A helical minibinder against a Thermogemmatispora protein-tyrosine-phosphatase

The target is a protein-tyrosine-phosphatase from Thermogemmatispora: MAVVRGLYTVDLLKDQRLSIMGHPAGGALLEQAIKMLRSAGVDVLVSLLTGEEIEEIGLQREAQTCQEQGLRYFHFPIPDLQGPPLDGEIQDLLSELYELLCAGQHIAIHCRLGIGRSAMIAAGLLVRAGYSVPLAVGLLSSARGCFVPQTPTQLEWIEALERYYRQQGLPFLDDA

The starting design is a minibinder of 64 residues: QSPLEIVEELKDLNQEMFKEFVKEFIKAAKKGDSEENEEEFRKKYRIFMEIYQILQELIEKLKQ

Predicted complex (target, then binder):
């Protein structure tokens, strides 16, 4: 698999593939950026950018480009520095991404810089997969080489998600 | 040395200390000794993150 700069693949405890990244190059460079992700073995791309950010960066054709190149695409816009409601549409996204993760798909999650929203949702996916918050955050921070997620509010969101799942009886790796 | 340069150096030091902290936590987690360390990780992680936020705010103020 080709190495892509800015694609930060997490060294997970299970044989599964998850990465975080900043936004791909937009506009005229978008097709090549997506091709490079495919060459690196990415199967699923998740964008957390708002519509305003998509227009600013030139990613209006991201979904179409992914479809044309056989890369599965999800768009779940999250305002910067915030977390989505725990009992809303985020659960559908996390459940679907978890199924893809278990099926051996390589999921890459991007926001603007790959340190805030993408790390928060990637941590949320790991919590959905049974990782404790310290373990999820530690693995993502190690992969990115800096603090992730970006803010205490985002960390609190991940912690609230863990409590939400534990209260529902979701099995965690530390239950063994 | 300017105040901006001092604050930027403190930010870099905090990042380097954080990287070492994370490496040690992951090493312990891979050995299966992570349970008692997770509460300590959570507390220290918040401190590193808060220091980073304060230093970023100072950098923004000093650039104005």
């Amino acid at each position: 698999m080709a190495v892509v700069r800015g694609l930060y693949t997490v060294d997970l405890l299970k044989d599964q593939r998850l990465s975080i990244m900043g936004h791909p190059a937009g506009g005229a460079l978008l097709e090549q950026a997506i091709k490079m992700l495919r060459s690196a073995g990415v199967d699923v791309l998740v964008s957390l950018l708002t519509g305003e950010e998509i227009e600013e960066i030139g990613l209006q054709r991201e979904a179409q480009t992914c479809q044309e190149q056989g890369l599965r695409y999800f768009h779940f816009p999250i305002p910067d520095l915030q977390g989505p409601p725990l009992d809303g549409e985020i659960q559908d996204l996390l459940s679907e991404l978890y199924e893809l993760l278990c099926a051996g798909q390589h999921i890459a999650i991007h926001c603007r810089l790959g340190i805030g929203r993408s790390a928060m949702i990637a941590a949320g996916l790991l919590v959905r997969a049974g990782y404790s918050v310290p373990l999820a955050v530690g693995l993502l921070s190690s992969a990115r080489g800096c603090f992730v997620p970006q803010t205490p509010t985002q960390l609190e969101w991940i912690e609230a998600l863990e409590r939400y799942y534990r209260q529902q009886g979701l099995p965690f790796l530390d239950d063994a | 040395q300017s105040p901006l340069e001092i604050v930027e150096e403190l930010k870099d030091l905090n990042q380097e200390m954080f990287k070492e902290f994370v490496k040690e936590f992951i090493k312990a987690a891979k050995k299966g000794d992570s349970e008692e360390n997770e509460e300590e990780f959570r507390k220290k992680y918040r401190i590193f993150m808060e220091i980073y936020q304060i230093l970023q705010e100072l950098i923004e103020k000093l650039k104005q």

All structures and outcomes described here are model predictions, not experimental results.

Two binder helices cover a site built around the target helix that runs from Val133 to Ser142. Beside it, the target offers a loop bearing Phe147 and another helix bearing Pro152, Leu155 and Glu159, with Asp11 at the rim. Each variant is made from the best design so far and compared with it.

The first variant changes binder Phe41, which rests against target Pro134 and Gly138, to His. Predicted affinity decreases. The histidine makes no lasting contact, which suggests that a smaller, more polar ring covers this nonpolar patch poorly.

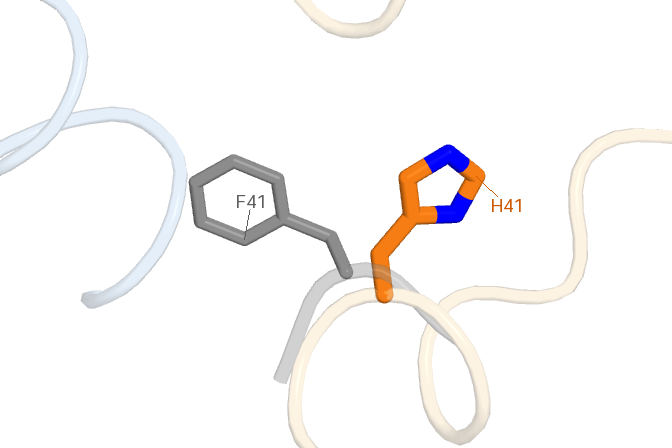
Phe41 to His, with the old binder overlaid on the new pose; close-ups show the old side chain in gray, the new in orange and target residues in blue, though none is near enough to draw here. Dashes in these pictures mark polar contacts in a single prediction; the text counts only contacts that most of the models share.

Binder Tyr52, which leans on target Phe147, is changed to Met. Predicted affinity is essentially unchanged, and Tyr52 stays. Methionine reaches the same ring, so this contact does not seem to need an aromatic partner.

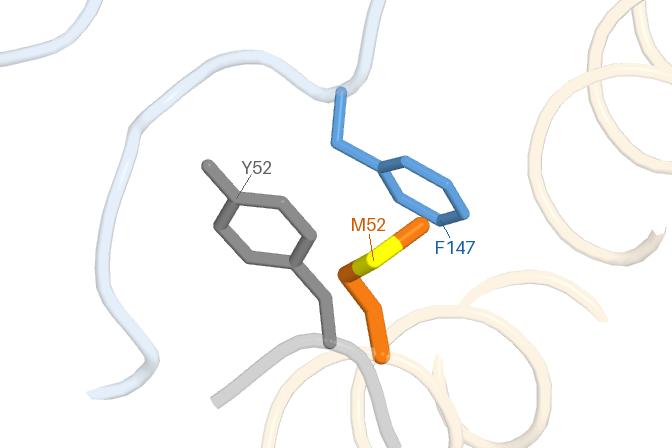
Tyr52 to Met, beside target Phe147.

Two binder substitutions come together, Phe25 to Ala and Met49 to Phe. Phe25 touches target Pro134 and Leu135, while Met49 touches Thr151 and Pro152. Predicted affinity decreases sharply. Phe49 meets target Phe147, Pro152 and Leu155, but Ala25 loses touch, and binder Tyr45 gives up its hydrogen bond to the backbone of target Val148. Either the missing ring or the added bulk could be responsible.

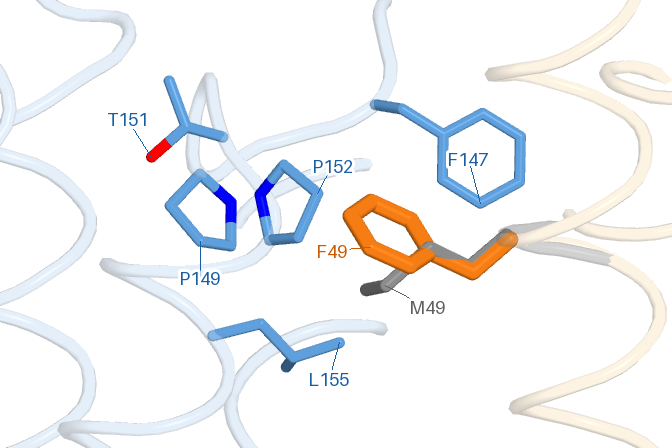
Met49 to Phe among target Phe147, Pro152 and Leu155, with the old binder overlaid on the new pose.

Binder Arg42 lies against target Pro134 and forms salt bridges with Glu159 and Glu162. When it is changed to Tyr, predicted affinity increases, and this variant becomes the best design so far. The tyrosine contacts target Val133, Pro134, Leu155 and Glu159, and hydrogen-bonds to that glutamate. Binder Tyr45 also gains a hydrogen bond to target Ser141. Covering nonpolar surface while keeping a polar link is probably worth more than the salt bridges, which must compete with water.

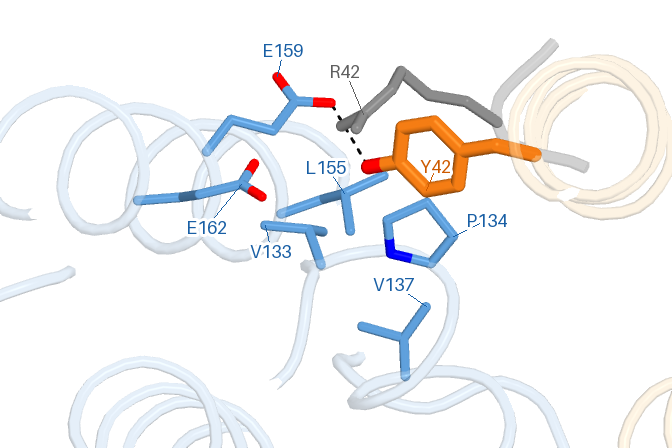
Arg42 to Tyr, with target Val133, Pro134, Leu155, Glu159 and Glu162.

Binder Glu38 hydrogen-bonds to target Ser132 and touches Pro134, close to the like charge of Asp174. Changing it to Met decreases predicted affinity. Methionine contacts target Pro134 and Leu135 but loses the hydrogen bond, and the added nonpolar contact apparently cannot replace the carboxylate.

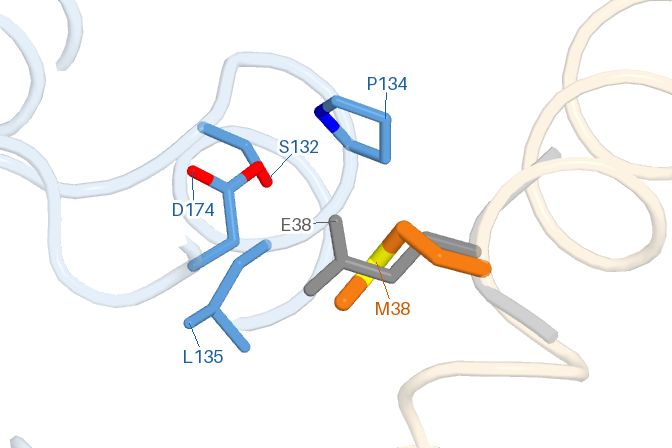
Glu38 to Met, with target Ser132, Pro134, Leu135 and Asp174.

The next variant changes binder Tyr52, the neighbor of target Phe147, to Leu. Predicted affinity holds about level, and the substitution is not kept. Like methionine, leucine maintains the contact, so several hydrophobic shapes seem to serve.

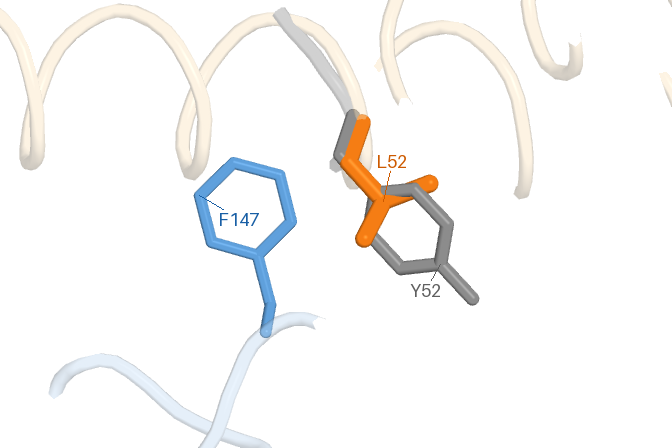
Tyr52 to Leu, beside target Phe147.

Binder Val22 to Thr is paired with Arg46 to Ala. The valine sits against target Gly138 and Ser142, and the arginine touches Leu155 and forms a salt bridge with Glu159. The result is a decrease in predicted affinity. Thr22 keeps both neighbors, whereas Ala46 has no stable contact. The lost arginine is a plausible cause, though a cost from the more polar threonine cannot be excluded.

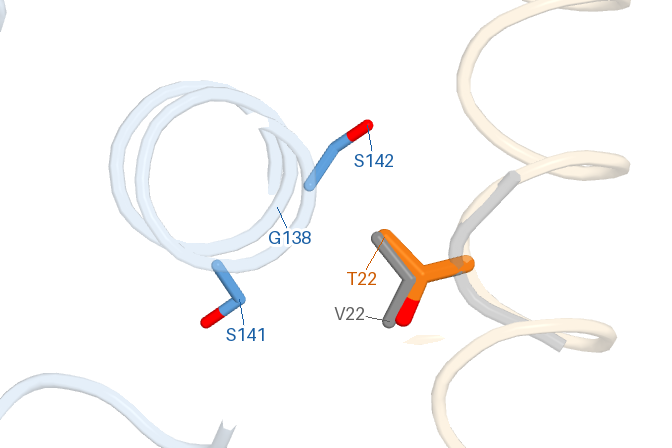
Val22 to Thr, with target Gly138, Ser141 and Ser142.

Binder Glu38, the partner of target Ser132 and Pro134, is now changed to His. Predicted affinity decreases. Histidine preserves both the hydrogen bond and the proline contact, which suggests that the negative charge or shape of glutamate also matters.

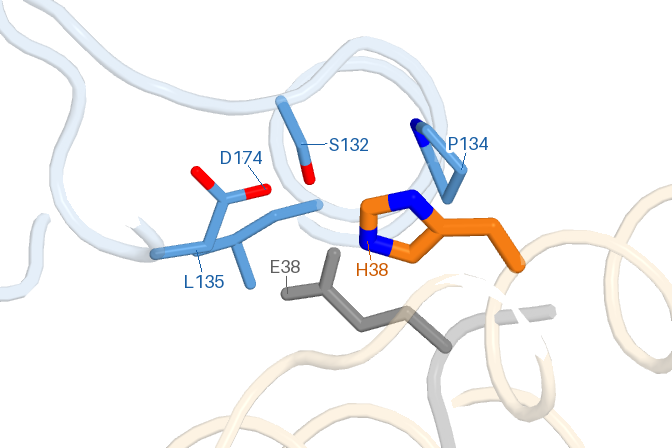
Glu38 to His, with target Ser132, Pro134, Leu135 and Asp174.

Another variant changes binder Lys30 and Arg46 both to Leu. Lys30 touches target Leu13 and holds Asp11 through a salt bridge and a backbone hydrogen bond, while Arg46 engages Leu155 and Glu159. Predicted affinity decreases greatly. The binding arrangement cannot be modelled reliably, so the leucines' contacts are unknown. Removing two salt bridges at once may be the cause.

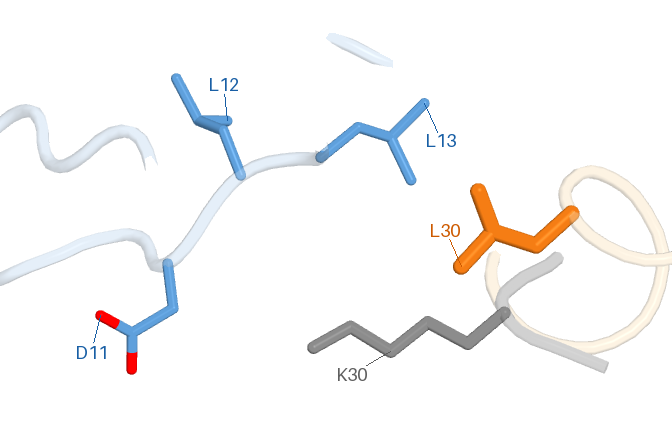
Lys30 to Leu, near target Asp11, Leu12 and Leu13.

Binder Phe18 to Tyr comes with Glu38 to Lys. Phe18 nestles among target Ser141, Cys146 and Phe147, and Glu38 meets Ser132 and Pro134. Together the substitutions decrease predicted affinity. Tyr18 gains a hydrogen bond to target Ser141 as binder Tyr45 loses its own. Lys38 trades the Ser132 bond for a salt bridge with target Asp174, but approaches the positive Arg166. The two effects cannot be separated.

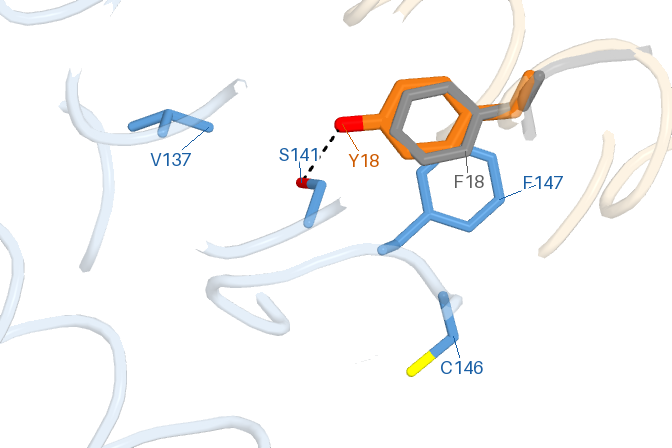
Phe18 to Tyr, with target Ser141, Cys146 and Phe147.

Binder Tyr45 touches target Val137 and hydrogen-bonds to Ser141 and the backbone of Val148. With Met in its place, predicted affinity decreases. Only the Val137 contact survives, so the loss could reflect the missing ring, the missing hydrogen bonds or both.

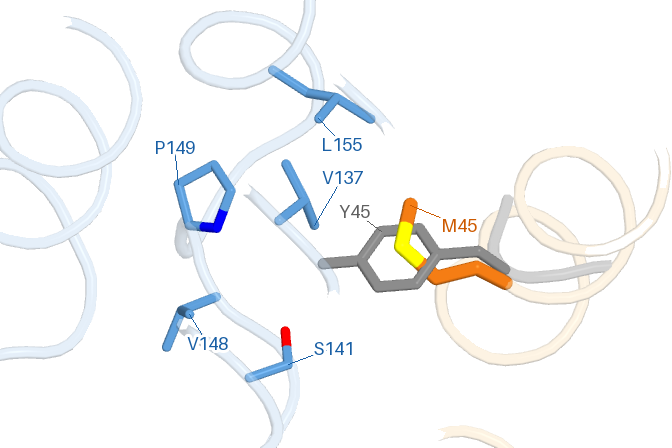
Tyr45 to Met, with target Val137, Ser141 and Val148.

Binder Glu38, still set against target Ser132 and Pro134, is changed to Arg. A large decrease in predicted affinity follows. Arginine forms a salt bridge with target Glu162, but loses the Ser132 bond and lies near Arg166, while binder Tyr42 parts from target Leu155. Charge repulsion and disturbed packing probably outweigh the new ion pair.

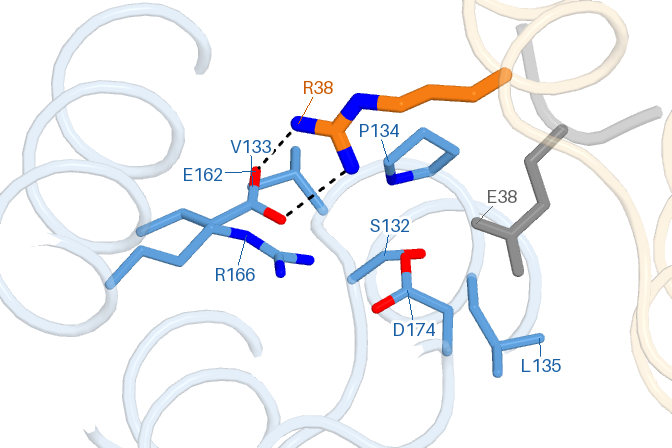
Glu38 to Arg, with target Ser132, Pro134, Glu162 and Arg166.

Binder Tyr42 to Gln is combined with Tyr45 to Arg. The first ring spans target Val133, Pro134, Leu155 and Glu159, and the second engages Val137, Ser141 and Val148. Predicted affinity decreases steeply. Gln42 retains only Pro134, while Arg45 keeps Val137 and the Val148 backbone bond. Flexible polar chains seem to be poor replacements for this pair of rings.

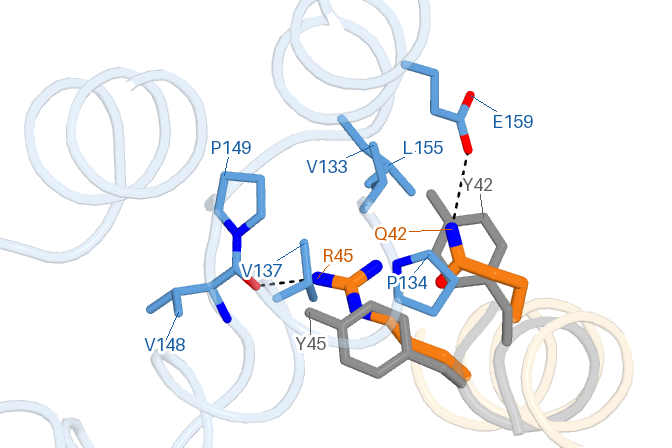
Tyr42 to Gln and Tyr45 to Arg, with target Pro134, Val137, Val148, Leu155 and Glu159.

Binder Tyr45 to Phe is combined with Arg46 to Lys. The tyrosine touches target Val137 and bonds to Ser141 and Val148, and the arginine meets Leu155 and Glu159. Predicted affinity increases, and both substitutions join Tyr42 in the best design so far. Phe45 gives up the hydrogen bonds and lies among target Val137, Phe147 and Leu155, while Lys46 preserves the arginine's contacts, including the salt bridge. A better nonpolar fit is a reasonable explanation, but neither substitution is tested alone.

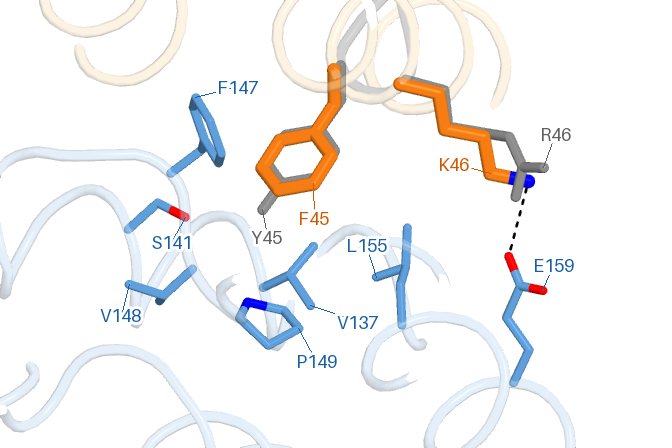
Tyr45 to Phe and Arg46 to Lys, with target Val137, Phe147, Leu155 and Glu159.

Binder Gln53, which touches target Pro152, is changed to Arg. There is little change in predicted affinity, so Gln53 remains. Arginine keeps the proline contact, and its charge appears to find no partner.

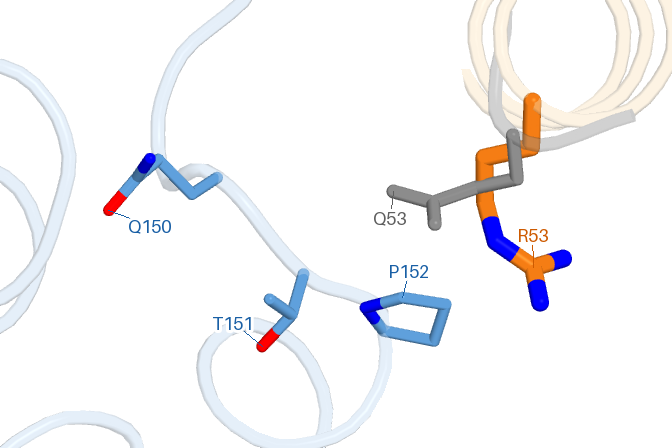
Gln53 to Arg, near target Gln150, Thr151 and Pro152.

Binder Phe41, lying over target Pro134 and Gly138, is changed to Gly. Predicted affinity decreases sharply. Glycine holds neither contact, and binder Lys19 and Val22 lose contacts further along the site. As with histidine, the patch is probably left uncovered, and glycine may also loosen the binder helix.

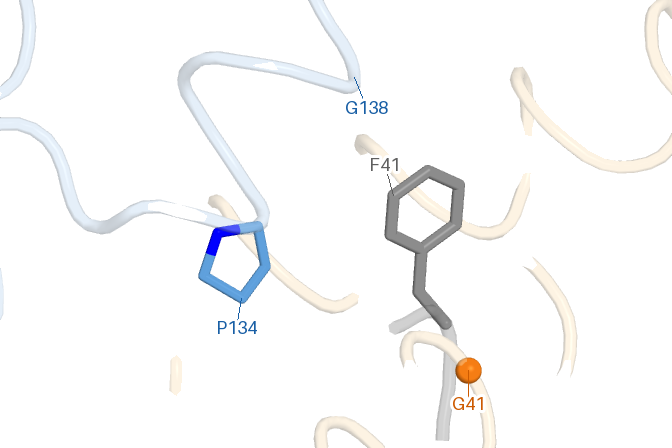
Phe41 to Gly, with target Pro134 and Gly138.

The best design overall carries Arg42 to Tyr, Tyr45 to Phe and Arg46 to Lys: QSPLEIVEELKDLNQEMFKEFVKEFIKAAKKGDSEENEEEFYKKFKIFMEIYQILQELIEKLKQ

Its predicted affinity is far higher than that of the starting design, and its interface is modelled with confidence.

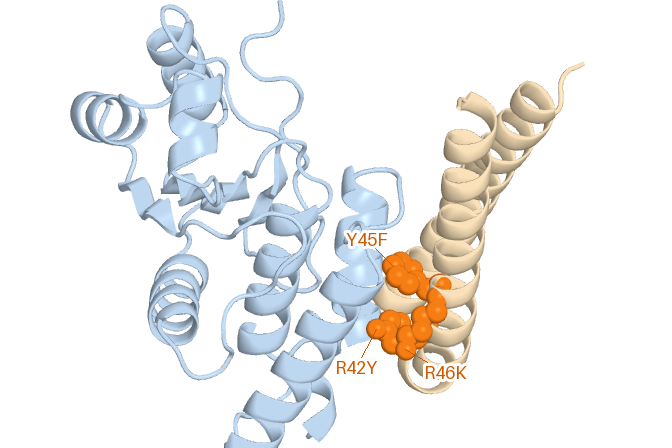
The whole final complex, with the target in pale blue, the binder in pale orange and the side chains that differ from the start as orange spheres.

Against this target, the predictions favor a cluster of aromatic rings on the binder's second helix. Phe41 covers target Pro134 and Gly138, Tyr42 spans Val133 and Leu155 while bonding to Glu159, and Phe45 fits among Val137, Phe147 and Leu155 without needing a hydroxyl. Binder Phe18, Val22, Phe25, Ile26 and Met49 extend this nonpolar face, although their separate contributions are untested.

Around that face, the predictions favor glutamate at binder position 38, beside target Ser132, and positive side chains at positions 30 and 46, facing target Asp11 and Glu159, though the evidence for those two comes from paired substitutions. Binder position 52 accepts Tyr, Met or Leu, and position 53 accepts Gln or Arg. The changes to avoid are replacing the central rings with small, flexible or more polar side chains, stripping the flanking salt bridges, and exchanging Glu38, above all for arginine.